Target, an MSMEG_0570 family protein from bacteria: MPEMCFQIRWPDGQEENCYSPSLVIGDFLTPGQQYPVRDFVARCEQALTEASSRVQQKYGYFCSSAMDQLGRIQERAGHFETDPDGSVAVEAFKPGRR

Starting binder, a 119-residue nanobody: QVQLVESGGGLVQPGGSLRLSCAASGSVFYISSSGWYRQAPGEQRESVASMPSILNTEYADSVKGRFTISRDNAKNTVALQMNSLKPEDTAVYYCHARILSRRGLNDYWGQGTQVTVSS

The site was a mostly helical face of the target, mixing polar side chains with nonpolar ones. Residues are numbered sequentially along each chain, without an antibody numbering scheme. All structures and outcomes here were computed, and no binding was measured.

In the starting model, the binder's CDR1 placed Phe29 on target Phe62, while its Tyr30 lay against target Glu45, Thr49, Met67 and Leu70 and hydrogen-bonded to Glu45 and Gln74. CDR2 covered target Arg38, Val41 and Ala42, and framework Arg71 formed a salt bridge with target Glu45. In CDR3, Leu100 rested on target Ser53 and Met67, and the backbone of residues 101 and 102 hydrogen-bonded to target Gln56.

Ser32→Leu, in the binder's CDR1, was predicted to improve binding and was adopted into the baseline, the best design so far. Serine had only grazed target Glu45, whereas leucine packed against it. Glutamate has a nonpolar stem beneath its charged tip, which the longer side chain may have covered.

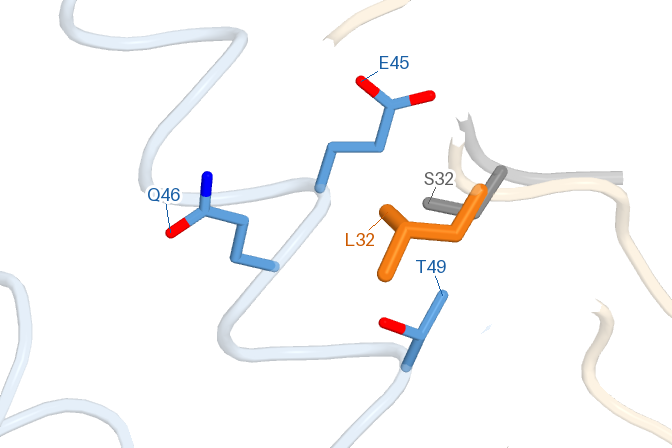
Ser32→Leu beside target Glu45, Gln46 and Thr49, with the old side chain in gray, the new one in orange and target residues in blue. Only one of the repeated predictions is pictured each time, with dashes for its possible hydrogen bonds; the discussion ignores those that don't recur across predictions.

Ser101→His, in CDR3, scored far below the baseline and was dropped. Serine had bonded to target Gln56 through its backbone, but with histidine the binder could not be placed reliably, so no contacts were available to explain the loss.

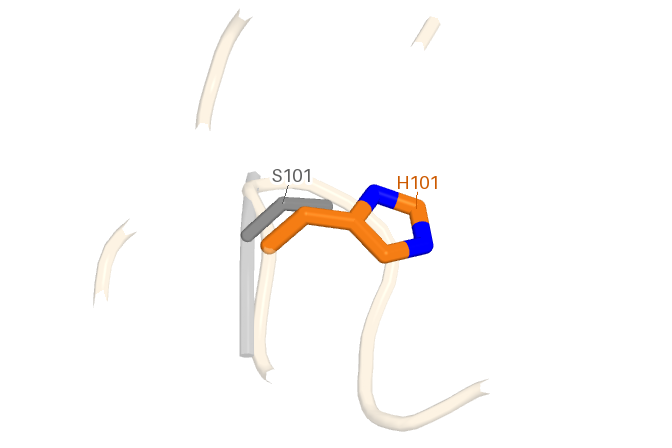
Ser101→His, with no target residue near enough to be drawn.

A variant combining Tyr30→Trp, Leu55→Ser and Gly104→Asn was predicted to bind far worse and was discarded. Its position on the target was uncertain. Tryptophan lacks the hydroxyl of the well-connected Tyr30, serine offers less surface than leucine to target Arg38 and Val41, and asparagine restricts a flexible position that had skimmed target Ser53 and Gln56. Any of these could have contributed.

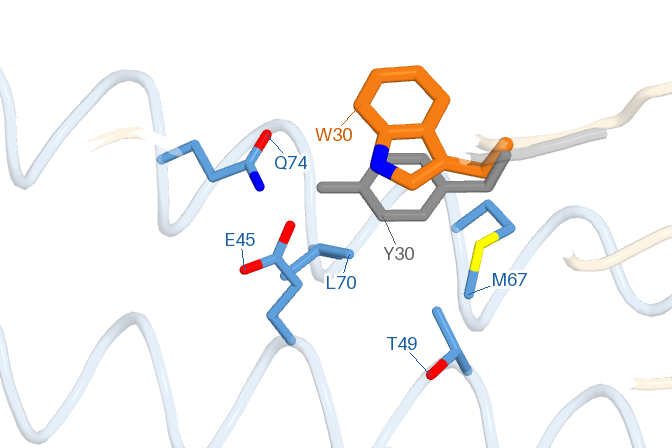
Tyr30→Trp, laid onto the earlier design's pose, with target Glu45, Thr49, Met67, Leu70 and Gln74.

Leu32→Ala came out behind in the prediction, so leucine stayed. Alanine only brushed target Glu45 and Thr49, and the binder also lost the packing of Ile54 on target Glu45 and of Leu55 on target Arg38. Like serine, alanine was probably too short for this position.

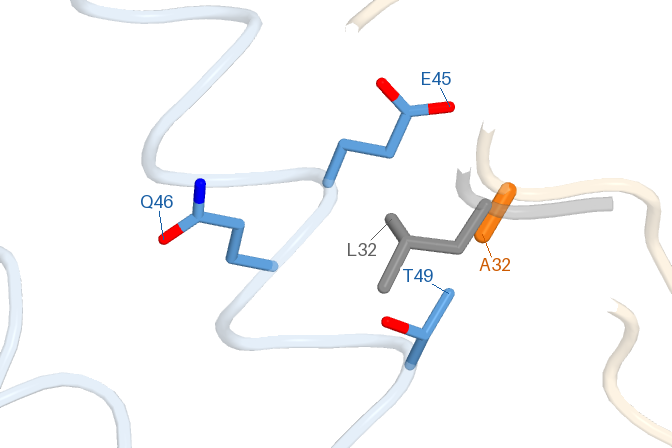
Leu32→Ala near target Glu45, Gln46 and Thr49.

Ser101→Met left predicted binding about the same and was not kept. The backbone hydrogen bond to target Gln56 survived, and the side chain added no contact. Size alone therefore seems not to explain the histidine result, although a flexible chain may fit where a ring does not.

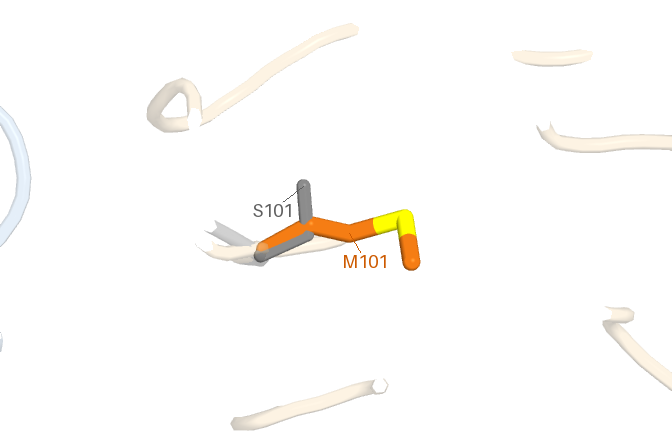
Ser101→Met, with no target residue within drawing range.

Leu32→Lys was predicted to impair binding and was rejected. Lysine packed and hydrogen-bonded against target Gln46, giving up leucine's contact with Glu45. No salt bridge formed with that glutamate, and nonpolar coverage of it appeared to be worth more than the new polar bond.

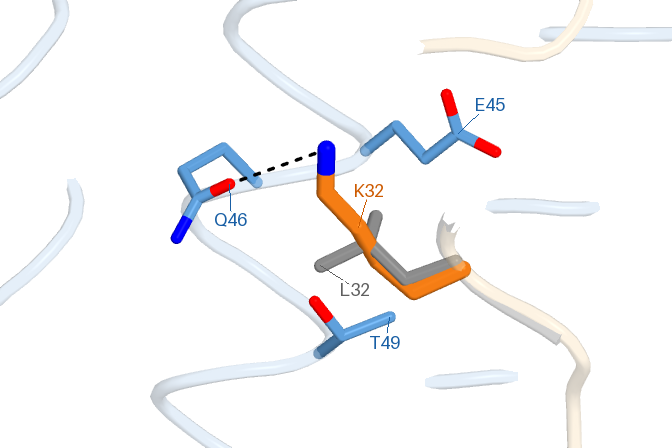
Leu32→Lys alongside target Glu45, Gln46 and Thr49.

Tyr30→His scored below the baseline, which retained tyrosine. Histidine still bonded to target Glu45 and lay against Glu45 and Met67, but it no longer reached Thr49, Leu70 or Gln74. Binder Leu32, Leu100 and Leu105 gained contact with target Thr49, apparently without making up for the smaller, more polar ring.

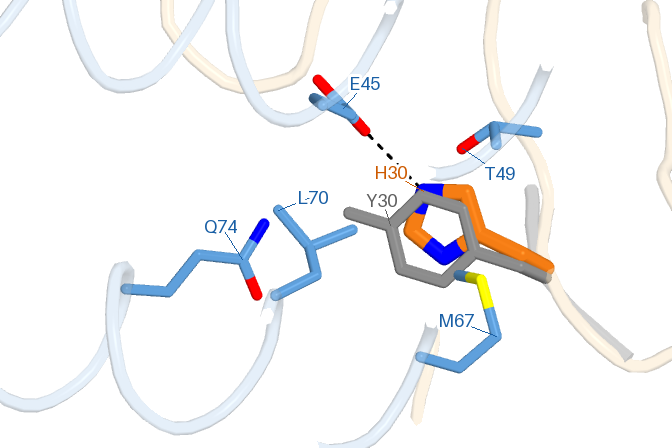
Tyr30→His among target Glu45, Thr49, Met67, Leu70 and Gln74.

Ile31→Phe, in CDR1, made no appreciable difference to the prediction and was set aside. Isoleucine had been at the fringe of target Glu45, and phenylalanine found no consistent partner, so there seemed to be little at stake here.

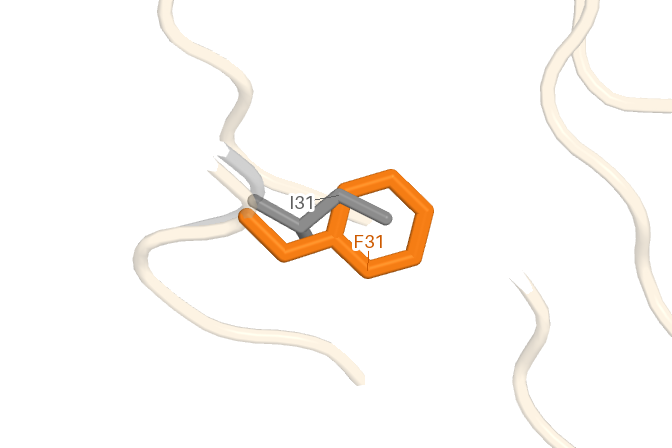
Ile31→Phe, with no target residue close enough to show.

Ile54→His, in CDR2, was predicted to bind worse and was not carried forward. Histidine preserved the backbone hydrogen bond to target Glu45 and the packing on Gln74, but lost isoleucine's packing against Glu45. A small polar ring may have been a poorer match for that surface.

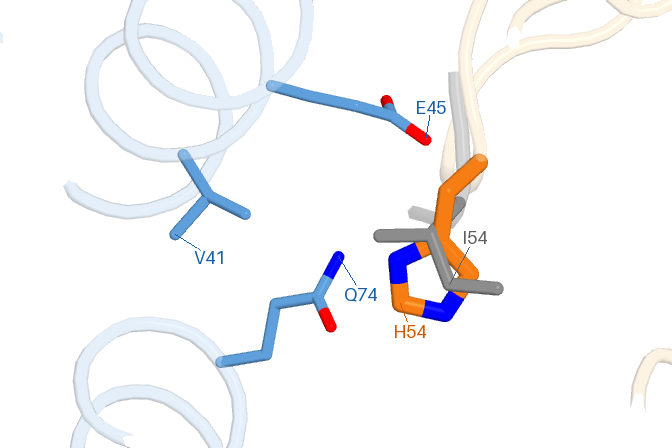
Ile54→His near target Val41, Glu45 and Gln74.

Leu100→Met, in CDR3, came out far behind in the prediction and was abandoned. Leucine had sat against target Ser53 and Met67, while the methionine variant had no dependable placement. Since both residues are nonpolar, leucine's branched, less flexible shape may have mattered, though no contacts could confirm this.

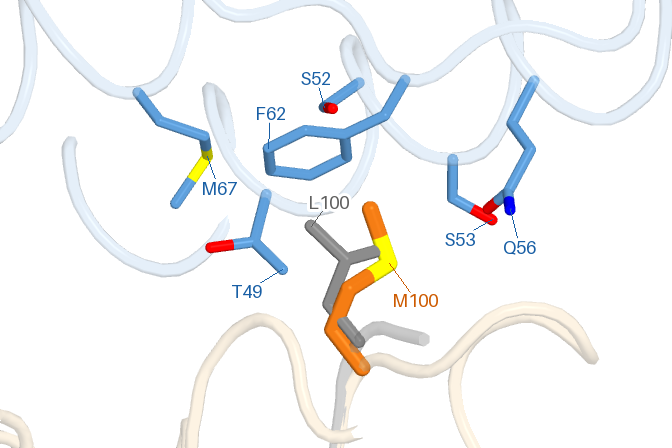
Leu100→Met with target Thr49, Ser52, Ser53, Gln56, Phe62 and Met67.

Asn56→Glu, in CDR2, scored level with the baseline and was not adopted. Asparagine had lightly touched target Arg38 and Ala42, and glutamate packed against Arg38. Despite their opposite charges, the pair formed no salt bridge in the model.

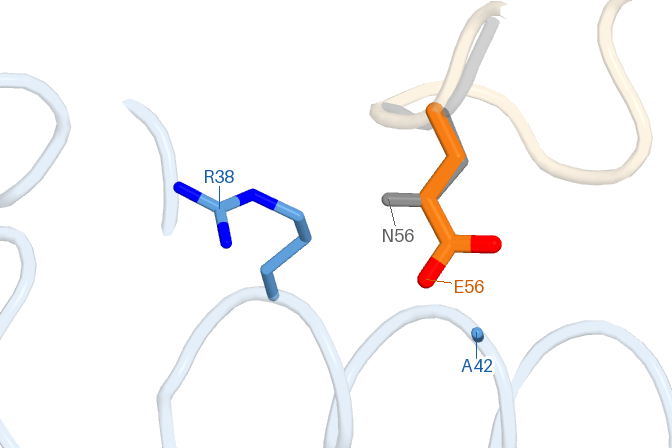
Asn56→Glu beside target Arg38 and Ala42.

Ile54→Tyr left the prediction essentially unchanged, and isoleucine stayed. Tyrosine kept the backbone bond to target Glu45 and the contact with Gln74, while losing the packing on Glu45. Histidine had done just the same, so that lost packing cannot by itself explain why histidine fell behind.

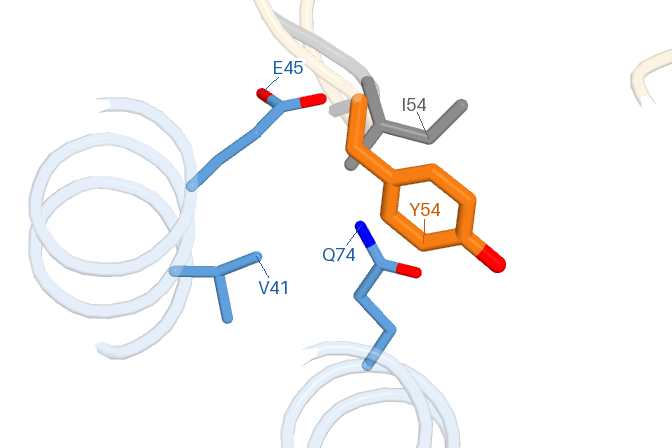
Ile54→Tyr near target Val41, Glu45 and Gln74.

Leu55→Tyr, in CDR2, was predicted to improve binding by a large margin and entered the baseline. Tyrosine lay against target Arg38 and Val41, as leucine had, but a flat aromatic ring can offer arginine a broader, more favorable face. The loop's other contacts also shifted: binder Ile54 gained target Val41 and Ala42, and binder Ser53 traded target Ala42 for Gln46. Both the ring and this reseating may have helped.

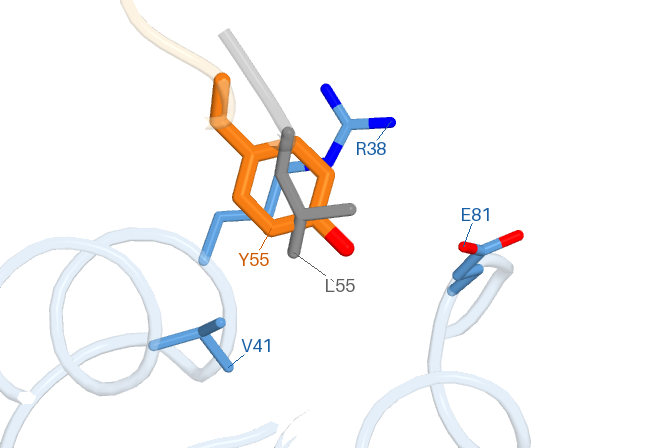
Leu55→Tyr with target Arg38, Val41 and Glu81.

Arg98→His, in CDR3, was predicted to bind worse, so arginine remained. Neither residue made lasting contact with the target, yet binder Ser53 and Ile54 lost the contacts they had just gained. The effect was presumably indirect, perhaps through loop shape or the angle at which the binder sat.

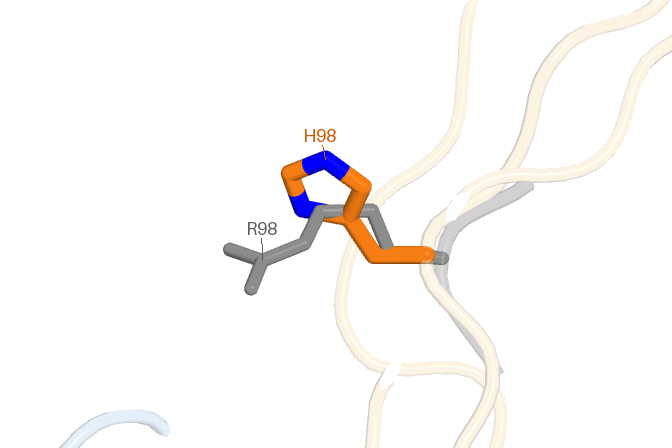
Arg98→His, with no target residue near enough to appear.

Together, Ile54→Thr, Asn56→Tyr and Arg102→Ser scored above the baseline, and all were carried forward. Threonine gave up isoleucine's packing on target Val41, Ala42 and Glu45, but kept the backbone bond to Glu45 and added a side-chain hydrogen bond to it. Tyr56 packed on target Arg38 and Ala42, where asparagine had only skimmed Ala42. Arg102 had by then no stable contact, and serine just reached target Gln56.

Elsewhere in the binder, Tyr55 gained target Glu81, Ser53 returned from target Gln46 to Ala42, and Tyr30 lost its hold on target Glu45. The new hydroxyl and the added ring are plausible sources of the gain, but none of these substitutions was tested alone.

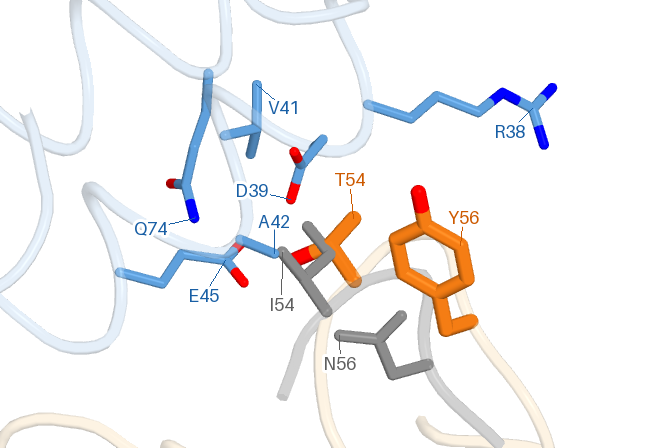
Ile54→Thr and Asn56→Tyr with target Arg38, Asp39, Val41, Ala42, Glu45 and Gln74.

Arg103→Leu, in CDR3, was neutral in the prediction and was not retained. Arginine had made only glancing contact with target Gln56 and leucine made none that persisted, suggesting that this side chain contributed little.

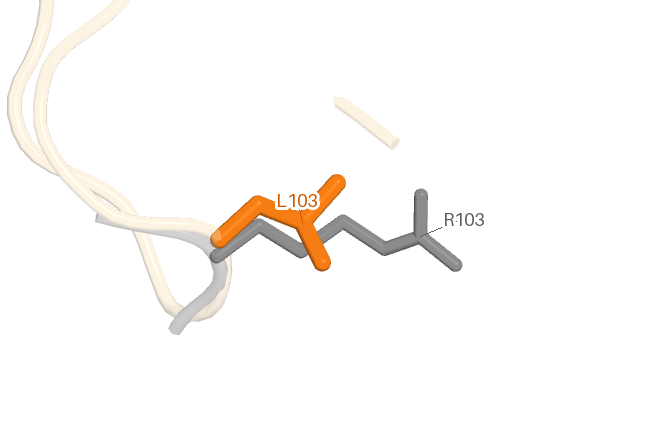
Arg103→Leu, with no target residue close enough to be drawn.

The best design overall carried Ser32→Leu, Ile54→Thr, Leu55→Tyr, Asn56→Tyr and Arg102→Ser. It was predicted to bind far better than the starting nanobody, and its interface was modelled with confidence.

Final sequence: QVQLVESGGGLVQPGGSLRLSCAASGSVFYILSSGWYRQAPGEQRESVASMPSTYYTEYADSVKGRFTISRDNAKNTVALQMNSLKPEDTAVYYCHARILSSRGLNDYWGQGTQVTVSS

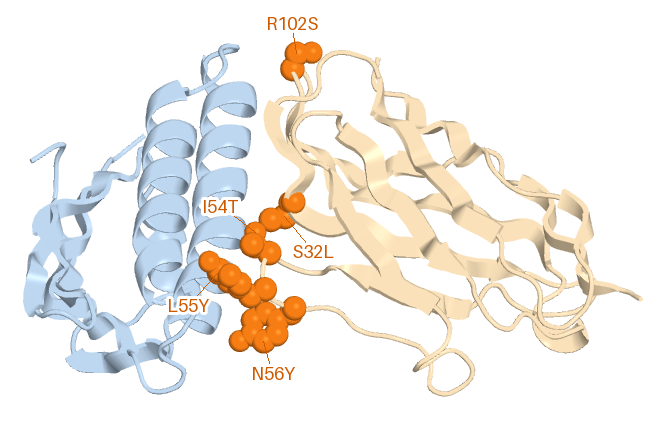
The whole final complex, with the target in pale blue, the binder in pale orange and the side chains that differ from the start as orange spheres.

For this target, the predictions favor a binder that covers the helical face with aromatic and branched nonpolar side chains. In CDR1, that means tyrosine at 30, spanning target Thr49, Met67 and Leu70 and bonding to Gln74, and leucine at 32 against target Glu45 and Gln46. Phe29 stayed on target Phe62 but was never varied. In CDR2, the clearest preference is tyrosine at 55, which in the final model lay on target Arg38 and Val41 and hydrogen-bonded to Glu81. Threonine at 54, bonding to target Glu45, and tyrosine at 56, over target Arg38 and Ala42, are supported only as a group with Ser102.

In CDR3, the predictions favor leucine at 100 against target Ser53 and Met67, and a loop shape that lets the backbone bond from residues 101 and 104 to target Gln56 and from 105 to target Ser53. Arg98 is worth preserving even without a steady contact. The computed results argue against short residues or lysine at 32, methionine at 100, and histidine at 30, 54, 98 or 101, while the changes tried at 31 and 103 offered nothing.